The target is a DUF6429 domain-containing protein from Eubacteriales: MREEKTSPKEAINELSLLLMYLTRFSHQDRFSLEENKAWKGYPFHALDDLEEEGLIDQGSHRSKSVHIYEEGLEKAKELLVKYNIKDWDE

The starting design is a 92-residue minibinder: DDDDDEEEEEEAFDFFDDDDEEPLPPRFSPNNGRNAIQVLKVFKKIIKSNPGDPEAKKVFKHFKKTVKKQVAFFAPILSKDDMKELLKLLKS

The two are predicted to dock like this:
Amino acid sequence: MREEKTSPKEAINELSLLLMYLTRFSHQDRFSLEENKAWKGYPFHALDDLEEEGLIDQGSHRSKSVHIYEEGLEKAKELLVKYNIKDWDE
Amino acid sequence: DDDDDEEEEEEAFDFFDDDDEEPLPPRFSPNNGRNAIQVLKVFKKIIKSNPGDPEAKKVFKHFKKTVKKQVAFFAPILSKDDMKELLKLLKS
């Protein structure tokens, strides 16, 4: 009934995760497929917060990408609904 | 051991230009550009709902720069209308 306003910092974290989800890609090497990867390039505090929440894995500072955990995928899908954004399948 | 998370200024250690490890581009198509535009619209609406937060302005500026880099991969294939809308959002 009452809608809560999302703070700008929270919004940045949520929209960063959404964009990671929408632009995610796979990387295959010889023996494994790494799915649900996304490029870095989001604010450092957003990456840190999302990792602290268990939604992504930043890897090392040298890594150019993050891995989105299953919990992060599920959260991103909830955020699609919250913000009325179509997923790729639609 | 780099557990320093209170570094305020970001050093330019992201200048290691790789020349051989270009992963496959993200799932880019004209529809991907539209989704990025939609995310920016939602973000702008959220920021407008929280006026007067100087930290938000700083972070939003950084976020727009980040999105601009991501969108550049599909900007050549966006329609004229989508490109105009993207640029309008990035200016605001």

All structures and outcomes here are computed, with no experimental confirmation. At the outset, the binder's second and third helices cover a largely nonpolar helical surface that includes target Ala11, Ile12, Leu15, Leu22 and Tyr83. Around it lie target Pro8, Phe25, Trp39, Tyr42 and a C-terminal tail bearing Trp88. Each round edits the best binder so far, called the baseline, and only a variant that ranks better replaces it.

## Round 1: positions 59 and 66

Changing Val59 to Lys and Thr66 to Arg is predicted to weaken binding. Both lie in the third helix, where Val59 rests against target Ile12 and Pro43, and Thr66 grazes target Gly41 and Tyr42. The variant cannot be placed reliably, perhaps because long, charged side chains suit this nonpolar patch poorly.

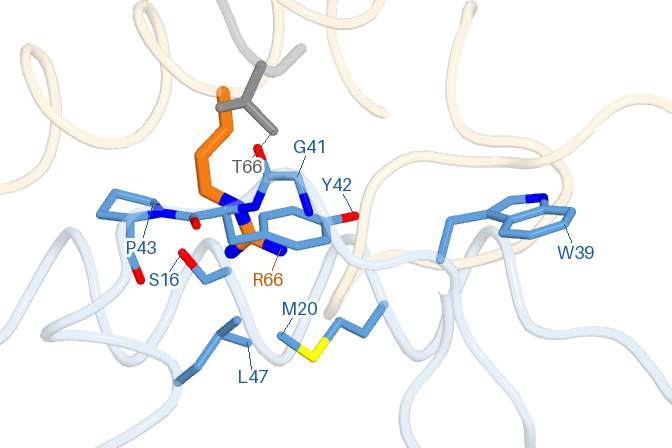
Thr66 to Arg, overlaid on the baseline pose, with the old side chain gray, the new one orange and target residues, including Gly41, Tyr42 and Pro43, blue. Throughout, dashed lines are the polar contacts of just the one model drawn; a bond that most other predictions lack is treated as absent in the text.

## Round 2: position 62

With His62 to Arg alone, the modelled interface improves, and the edit is kept. The third-helix histidine only brushes target Tyr42, whereas the longer arginine hydrogen-bonds to target His45. The binder also shifts, bringing its Pro26 against target Phe25 and its Val39 against target Leu18, so the gain may extend beyond the new bond.

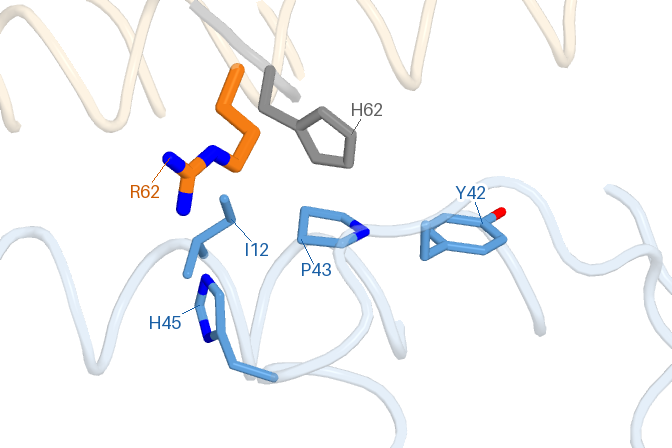
His62 to Arg beside target Ile12, Tyr42, Pro43 and His45.

## Round 3: positions 25, 32 and 46

The combination of Pro25 to Lys, Asn32 to Tyr and Ile46 to Tyr ranks worse. In the baseline, loop residue Pro25 skims target Trp39. On the second helix, Asn32 hydrogen-bonds to the target's Trp88 and Leu22 backbone, while Ile46 meets target Thr6, Ala11 and Tyr83. Tyrosines may crowd these sites, but the variant's placement is uncertain.

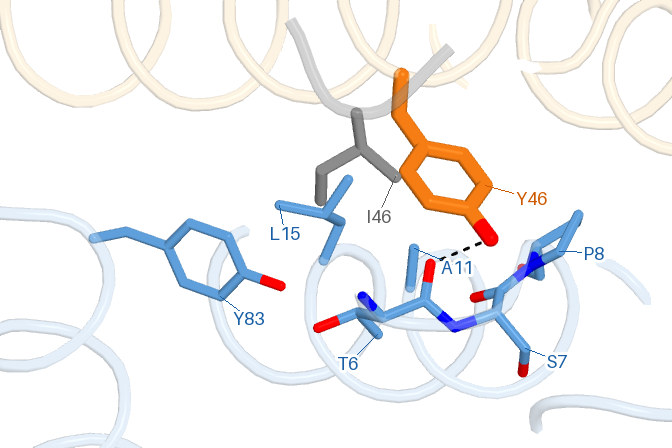
Ile46 to Tyr among target Thr6, Ala11, Leu15 and Tyr83.

## Round 4: positions 59 and 63

After Val59 to Ala and Phe63 to Asn, the modelled interface deteriorates sharply. Val59 covers target Pro8 and Ile12, and Phe63, a helical turn away, covers target Ile12, Leu15 and Ser16. No dependable arrangement emerges, plausibly because both replacements remove nonpolar bulk from the same patch.

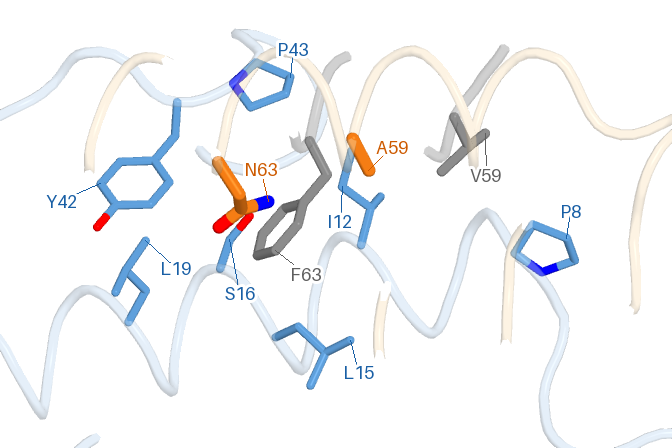
Phe63 to Asn and Val59 to Ala, overlaid on the baseline pose near target Pro8, Ile12 and Leu15.

## Round 5: positions 16 and 43

Pairing Phe16 to Leu with Phe43 to Trp is computed to be unfavorable. Loop position 16 loses its contact with target Trp39, and binder Thr66 leaves target Tyr42. On the second helix, Trp43 meets the same target residues as the phenylalanine: Ala11, Ile12 and Leu15. Either the lost contacts or the larger ring could be responsible.

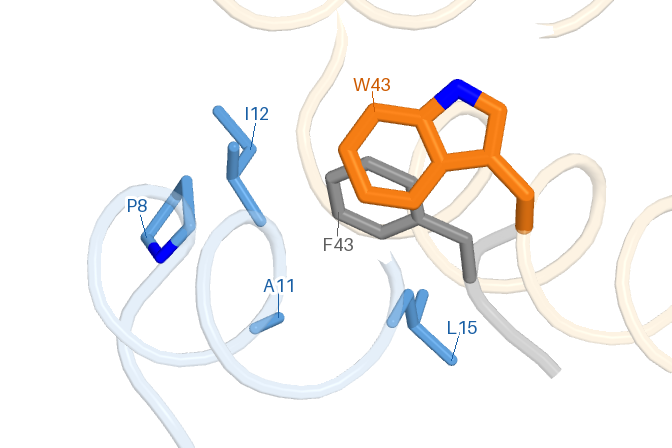
Phe43 to Trp beside target Pro8, Ala11, Ile12 and Leu15.

## Round 6: positions 26 and 63

Together, Pro26 to Tyr and Phe63 to Lys are predicted to diminish binding greatly. The edits replace a loop proline lying against target Phe25 and the ring covering target Ile12 and Leu15. Burying lysine's charge there would probably be costly, though the variant has no trustworthy pose to inspect.

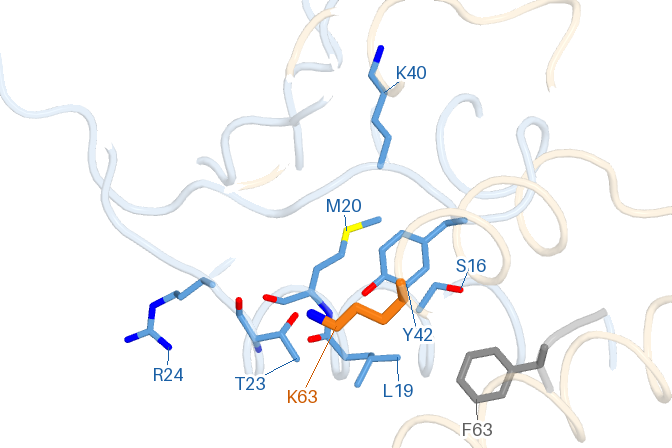
Phe63 to Lys, overlaid on the baseline pose near target Ser16, Leu19 and Tyr42.

## Round 7: positions 7, 62 and 74

A variant with Glu7 to Gln, Arg62 to Ile and Phe74 to Glu ranks about the same and is not kept. First-helix position 7 loses contact with target Phe44, while position 74 has no stable partner before or after. In a shifted pose, Ile62 only grazes target Gly41 and Tyr42, suggesting that arginine's bond to target His45 is dispensable.

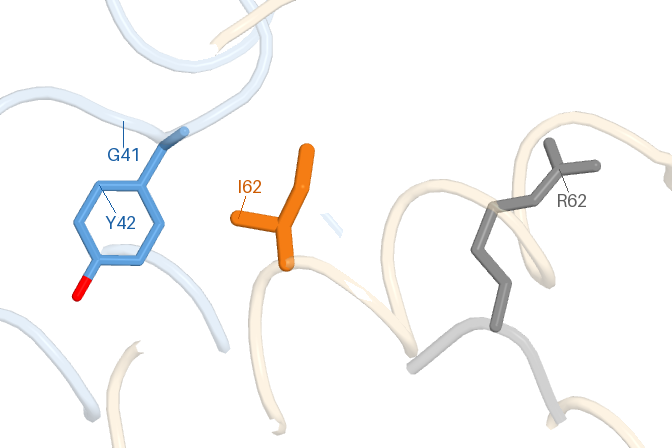
Arg62 to Ile near target Gly41 and Tyr42, with the old binder overlaid on the new pose.

## Round 8: positions 20 and 63

Combining Asp20 to Gln with Phe63 to Val is computed to be highly unfavorable. The binder's position becomes uncertain. Because loop residue Asp20 has no lasting target contact, suspicion falls on position 63: valine is nonpolar, but probably too short to replace the ring across target Ile12, Leu15 and Ser16.

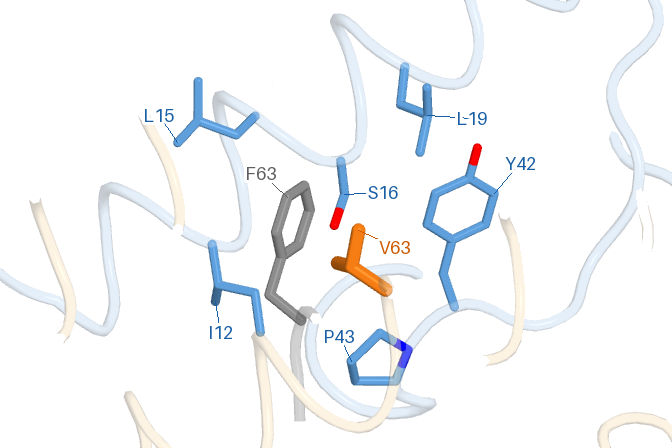
Phe63 to Val, overlaid on the baseline pose near target Ile12, Leu15 and Ser16.

## Round 9: positions 26 and 28

With Pro26 to Leu and Phe28 to Ile, the design ranks far worse. The original loop residues lean on target Phe25 and Thr23, respectively, and the variant finds no convincing fit. Both replacements remain hydrophobic, so proline's rigidity or phenylalanine's flat shape may be what matters.

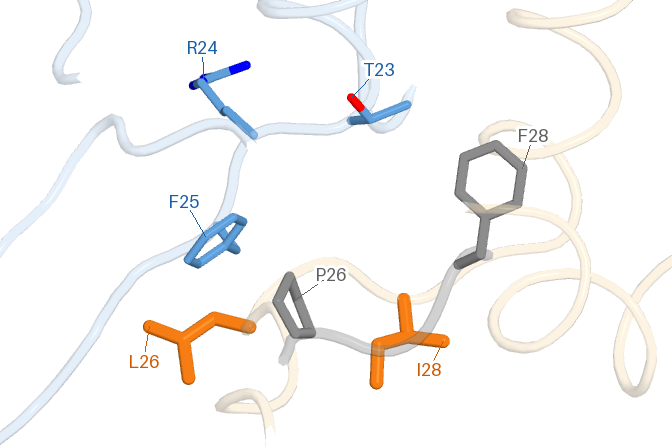
Pro26 to Leu and Phe28 to Ile, overlaid on the baseline pose near target Thr23, Arg24 and Phe25.

## Round 10: positions 7, 26 and 63

The edits Glu7 to Pro, Pro26 to Ala and Phe63 to Tyr are predicted to weaken binding severely. Without a reliable pose, several explanations remain. Proline may disrupt the first helix, alanine may loosen the loop at target Phe25, and tyrosine may force a hydroxyl into the nonpolar patch around target Leu15.

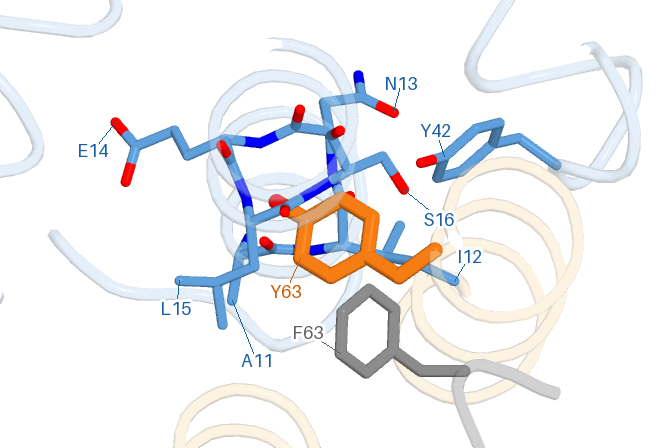
Phe63 to Tyr, overlaid on the baseline pose near target Ile12, Leu15 and Ser16.

## Round 11: positions 5 and 35

Changing Asp5 to Glu and Asn35 to Tyr is predicted to boost binding greatly, and both edits enter the baseline. Position 5 makes no stable contact in either form, so position 35, on the second helix, is the likelier source.

Asn35 touches target Leu22 and Lys86 and hydrogen-bonds to the latter's backbone. Tyr35 lies against target Leu22, Ile85 and Trp88 and bonds to the backbone of target Lys86, Asp87 and Trp88. A ring tipped with a hydroxyl seems well suited to a tail offering both nonpolar surface and free backbone groups. As the pose shifts, binder Ser29 and Asn31 also reach target Trp88.

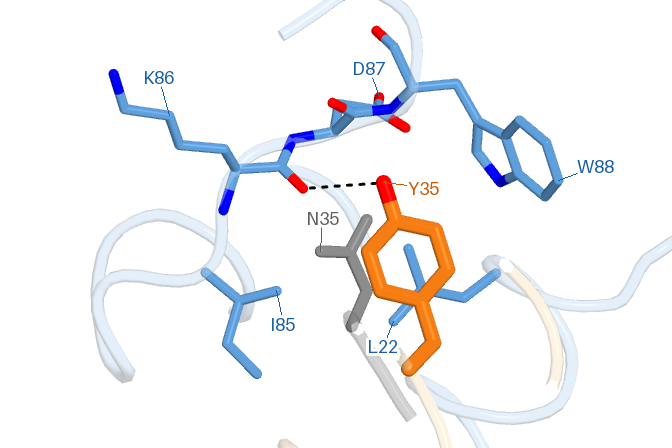
Asn35 to Tyr among target Leu22, Ile85, Lys86, Asp87 and Trp88.

## Round 12: positions 35, 63 and 66

Under Tyr35 to Ser, Phe63 to Asn and Thr66 to Val, the modelled interface deteriorates drastically. The variant, whose placement is unresolved, lacks the rings that engage the target's tail and helical surface. It also loses a hydroxyl beside target Tyr42 and Pro43. These effects cannot be separated.

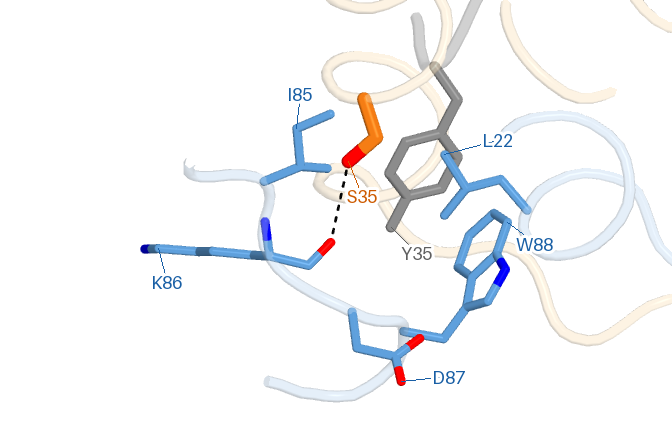
Tyr35 to Ser beside target Leu22, Ile85 and Trp88.

## Round 13: position 27

On its own, Arg27 to His leaves predicted binding essentially unchanged, and the baseline stands. The loop arginine has no consistent target partner, and histidine only brushes target Phe25, as befits a peripheral position.

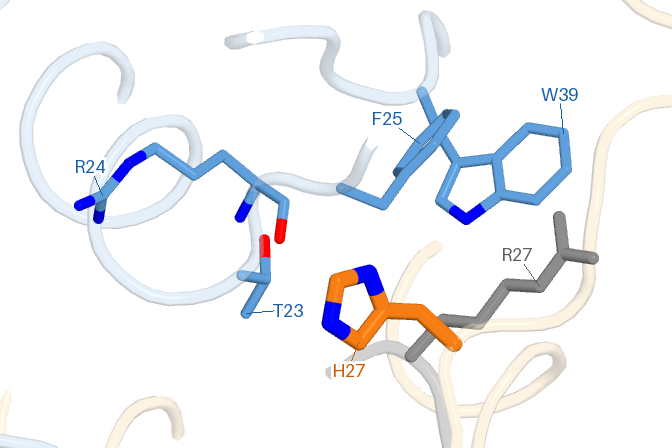
Arg27 to His near target Thr23, Arg24, Phe25 and Trp39.

## Round 14: positions 50 and 66

The pair Asn50 to Gln and Thr66 to Ser is computed to be favorable and is carried forward. Loop residue Gln50 keeps a hydrogen bond to the backbone of target Thr6 but leaves target Pro8. Ser66 stays against target Tyr42, giving up target Pro43 and bonding to the backbone of target Gly41, perhaps because losing the methyl frees its hydroxyl. The pose moves too: binder Ser29 trades target Trp88 for a hydrogen bond to target Asp89, and binder Tyr35 loses target Ile85 and Lys86. Neither edit can be credited alone.

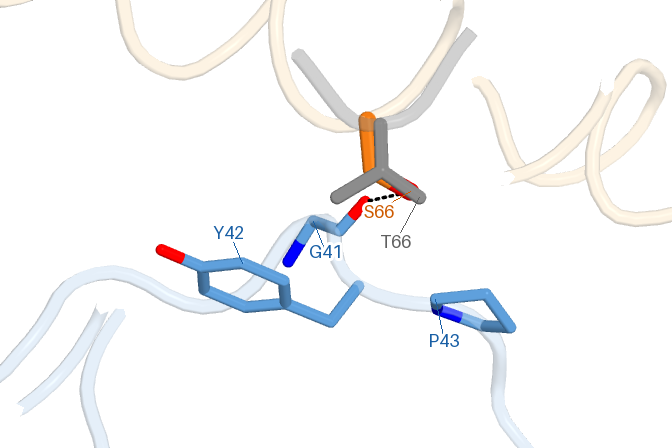
Thr66 to Ser beside target Gly41, Tyr42 and Pro43.

## Round 15: positions 2 and 69

Introducing Asp2 to Asn and Lys69 to Leu is computed to be neutral, so neither is retained. Position 2 loses a marginal contact with target His45. On the third helix, leucine meets target Gly41 as lysine does, suggesting that this contact needs no charge.

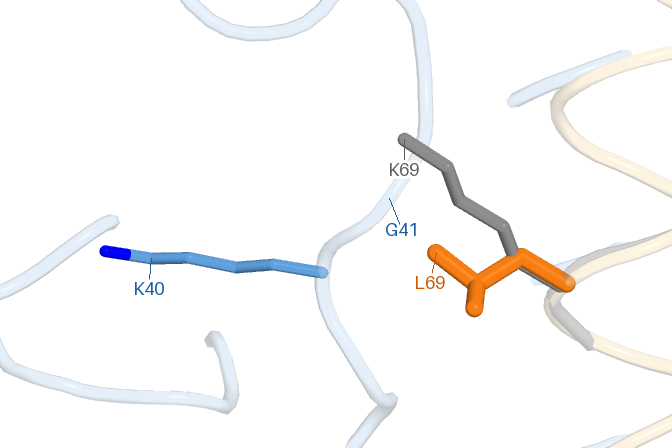
Lys69 to Leu beside target Lys40 and Gly41.

## Round 16: positions 29, 62 and 73

The variant carrying Ser29 to Leu, Arg62 to Phe and Phe73 to Tyr ranks far worse. Leucine cannot make serine's hydrogen bond to target Asp89, and third-helix position 73 loses target Trp39. Position 62 remains marginal, near target Pro43. In the shifted pose, binder Phe28, Asn31 and Arg34 lose their links to target Trp39, Asp89 and Trp88, respectively. A looser hold on the target's tail and Trp39 probably explains the decline.

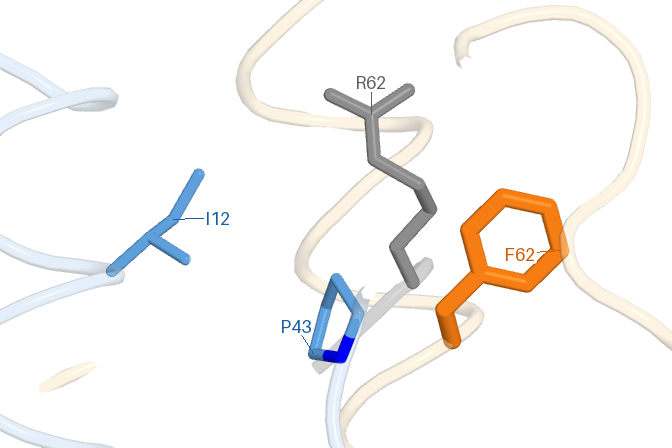
Arg62 to Phe near target Ile12 and Pro43.

## Round 17: positions 27, 50 and 60

With Arg27 to His, Gln50 to Tyr and Phe60 to Leu, the modelled interface improves, giving a new baseline. Tyr50 preserves the bond to the backbone of target Thr6 and spreads along target Lys5, Thr6, Ser7 and Pro8. Nearby, binder Ile47 reaches target Pro8, and the backbone of binder Ser49 bonds to target Lys5. Neither His27 nor Leu60 holds a stable contact, so the broad tyrosine ring is the likeliest contributor, although it is not tested alone.

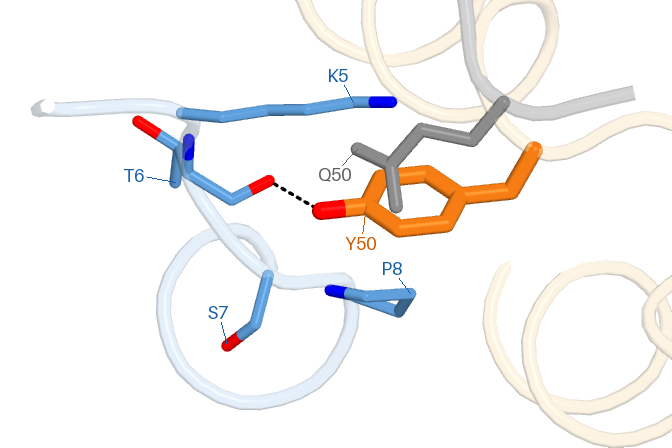
Gln50 to Tyr beside target Lys5, Thr6, Ser7 and Pro8.

## Round 18: positions 32, 34 and 35

The second-helix edits Asn32 to Val, Arg34 to Lys and Tyr35 to Ser are predicted to diminish binding. Val32 still meets target Thr23, but Lys34 loses arginine's contact with target Trp88. Ser35 retains only target Leu22, forfeiting tyrosine's packing and hydrogen bonds with target Asp87, Trp88 and Asp89. Serine appears too short to reach the tail.

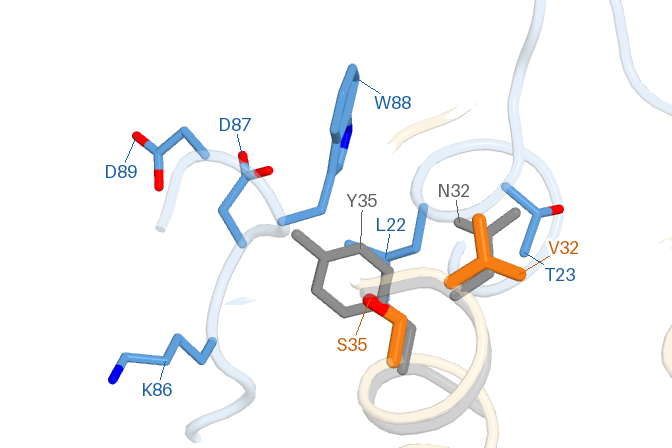
Tyr35 to Ser and Asn32 to Val near target Leu22, Thr23, Asp87, Trp88 and Asp89.

## What the target wants from a binder

The best design comes from round 17 and ranks far better than the start: DDDDEEEEEEEAFDFFDDDDEEPLPPHFSPNNGRYAIQVLKVFKKIIKSYPGDPEAKKVLKRFKKSVKKQVAFFAPILSKDDMKELLKLLKS

It carries Asp5 to Glu, Arg27 to His, Asn35 to Tyr, Asn50 to Tyr (by way of Gln), Phe60 to Leu, His62 to Arg and Thr66 to Ser, and its interface is predicted with confidence.

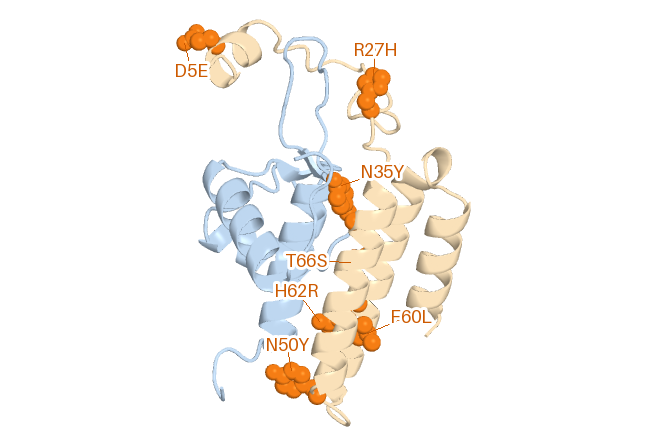
The final complex, with the target pale blue, the binder pale orange and side chains that differ from the start as orange spheres.

The predictions favor a hydrophobic center, with binder Val39, Val42, Phe43, Ile46, Val59 and Phe63 covering the surface around target Ala11, Ile12 and Leu15. Phenylalanine seems especially important at position 63: every variant with Asn, Lys, Val or Tyr there ranks far worse, although each carries other edits.

At the edges, the predictions favor side chains that both pack and hydrogen-bond. Binder Tyr35 holds the target's tail, supported by binder Ser29, Asn31, Arg34 and Gln38, while binder Tyr50 lines the target's N-terminal loop. A small hydroxyl side chain at position 66 appears to suit the backbone of target Gly41, and binder Pro26, Phe28 and Phe73 supply rings against target Phe25 and Trp39. Binder positions 27 and 69 seem more tolerant.

The predictions argue against putting charge into the center, shrinking or enlarging its residues, replacing the rings at binder positions 26 and 28, or removing the hydroxyl-bearing Ser29 and Tyr35 that tie the binder to the target's tail.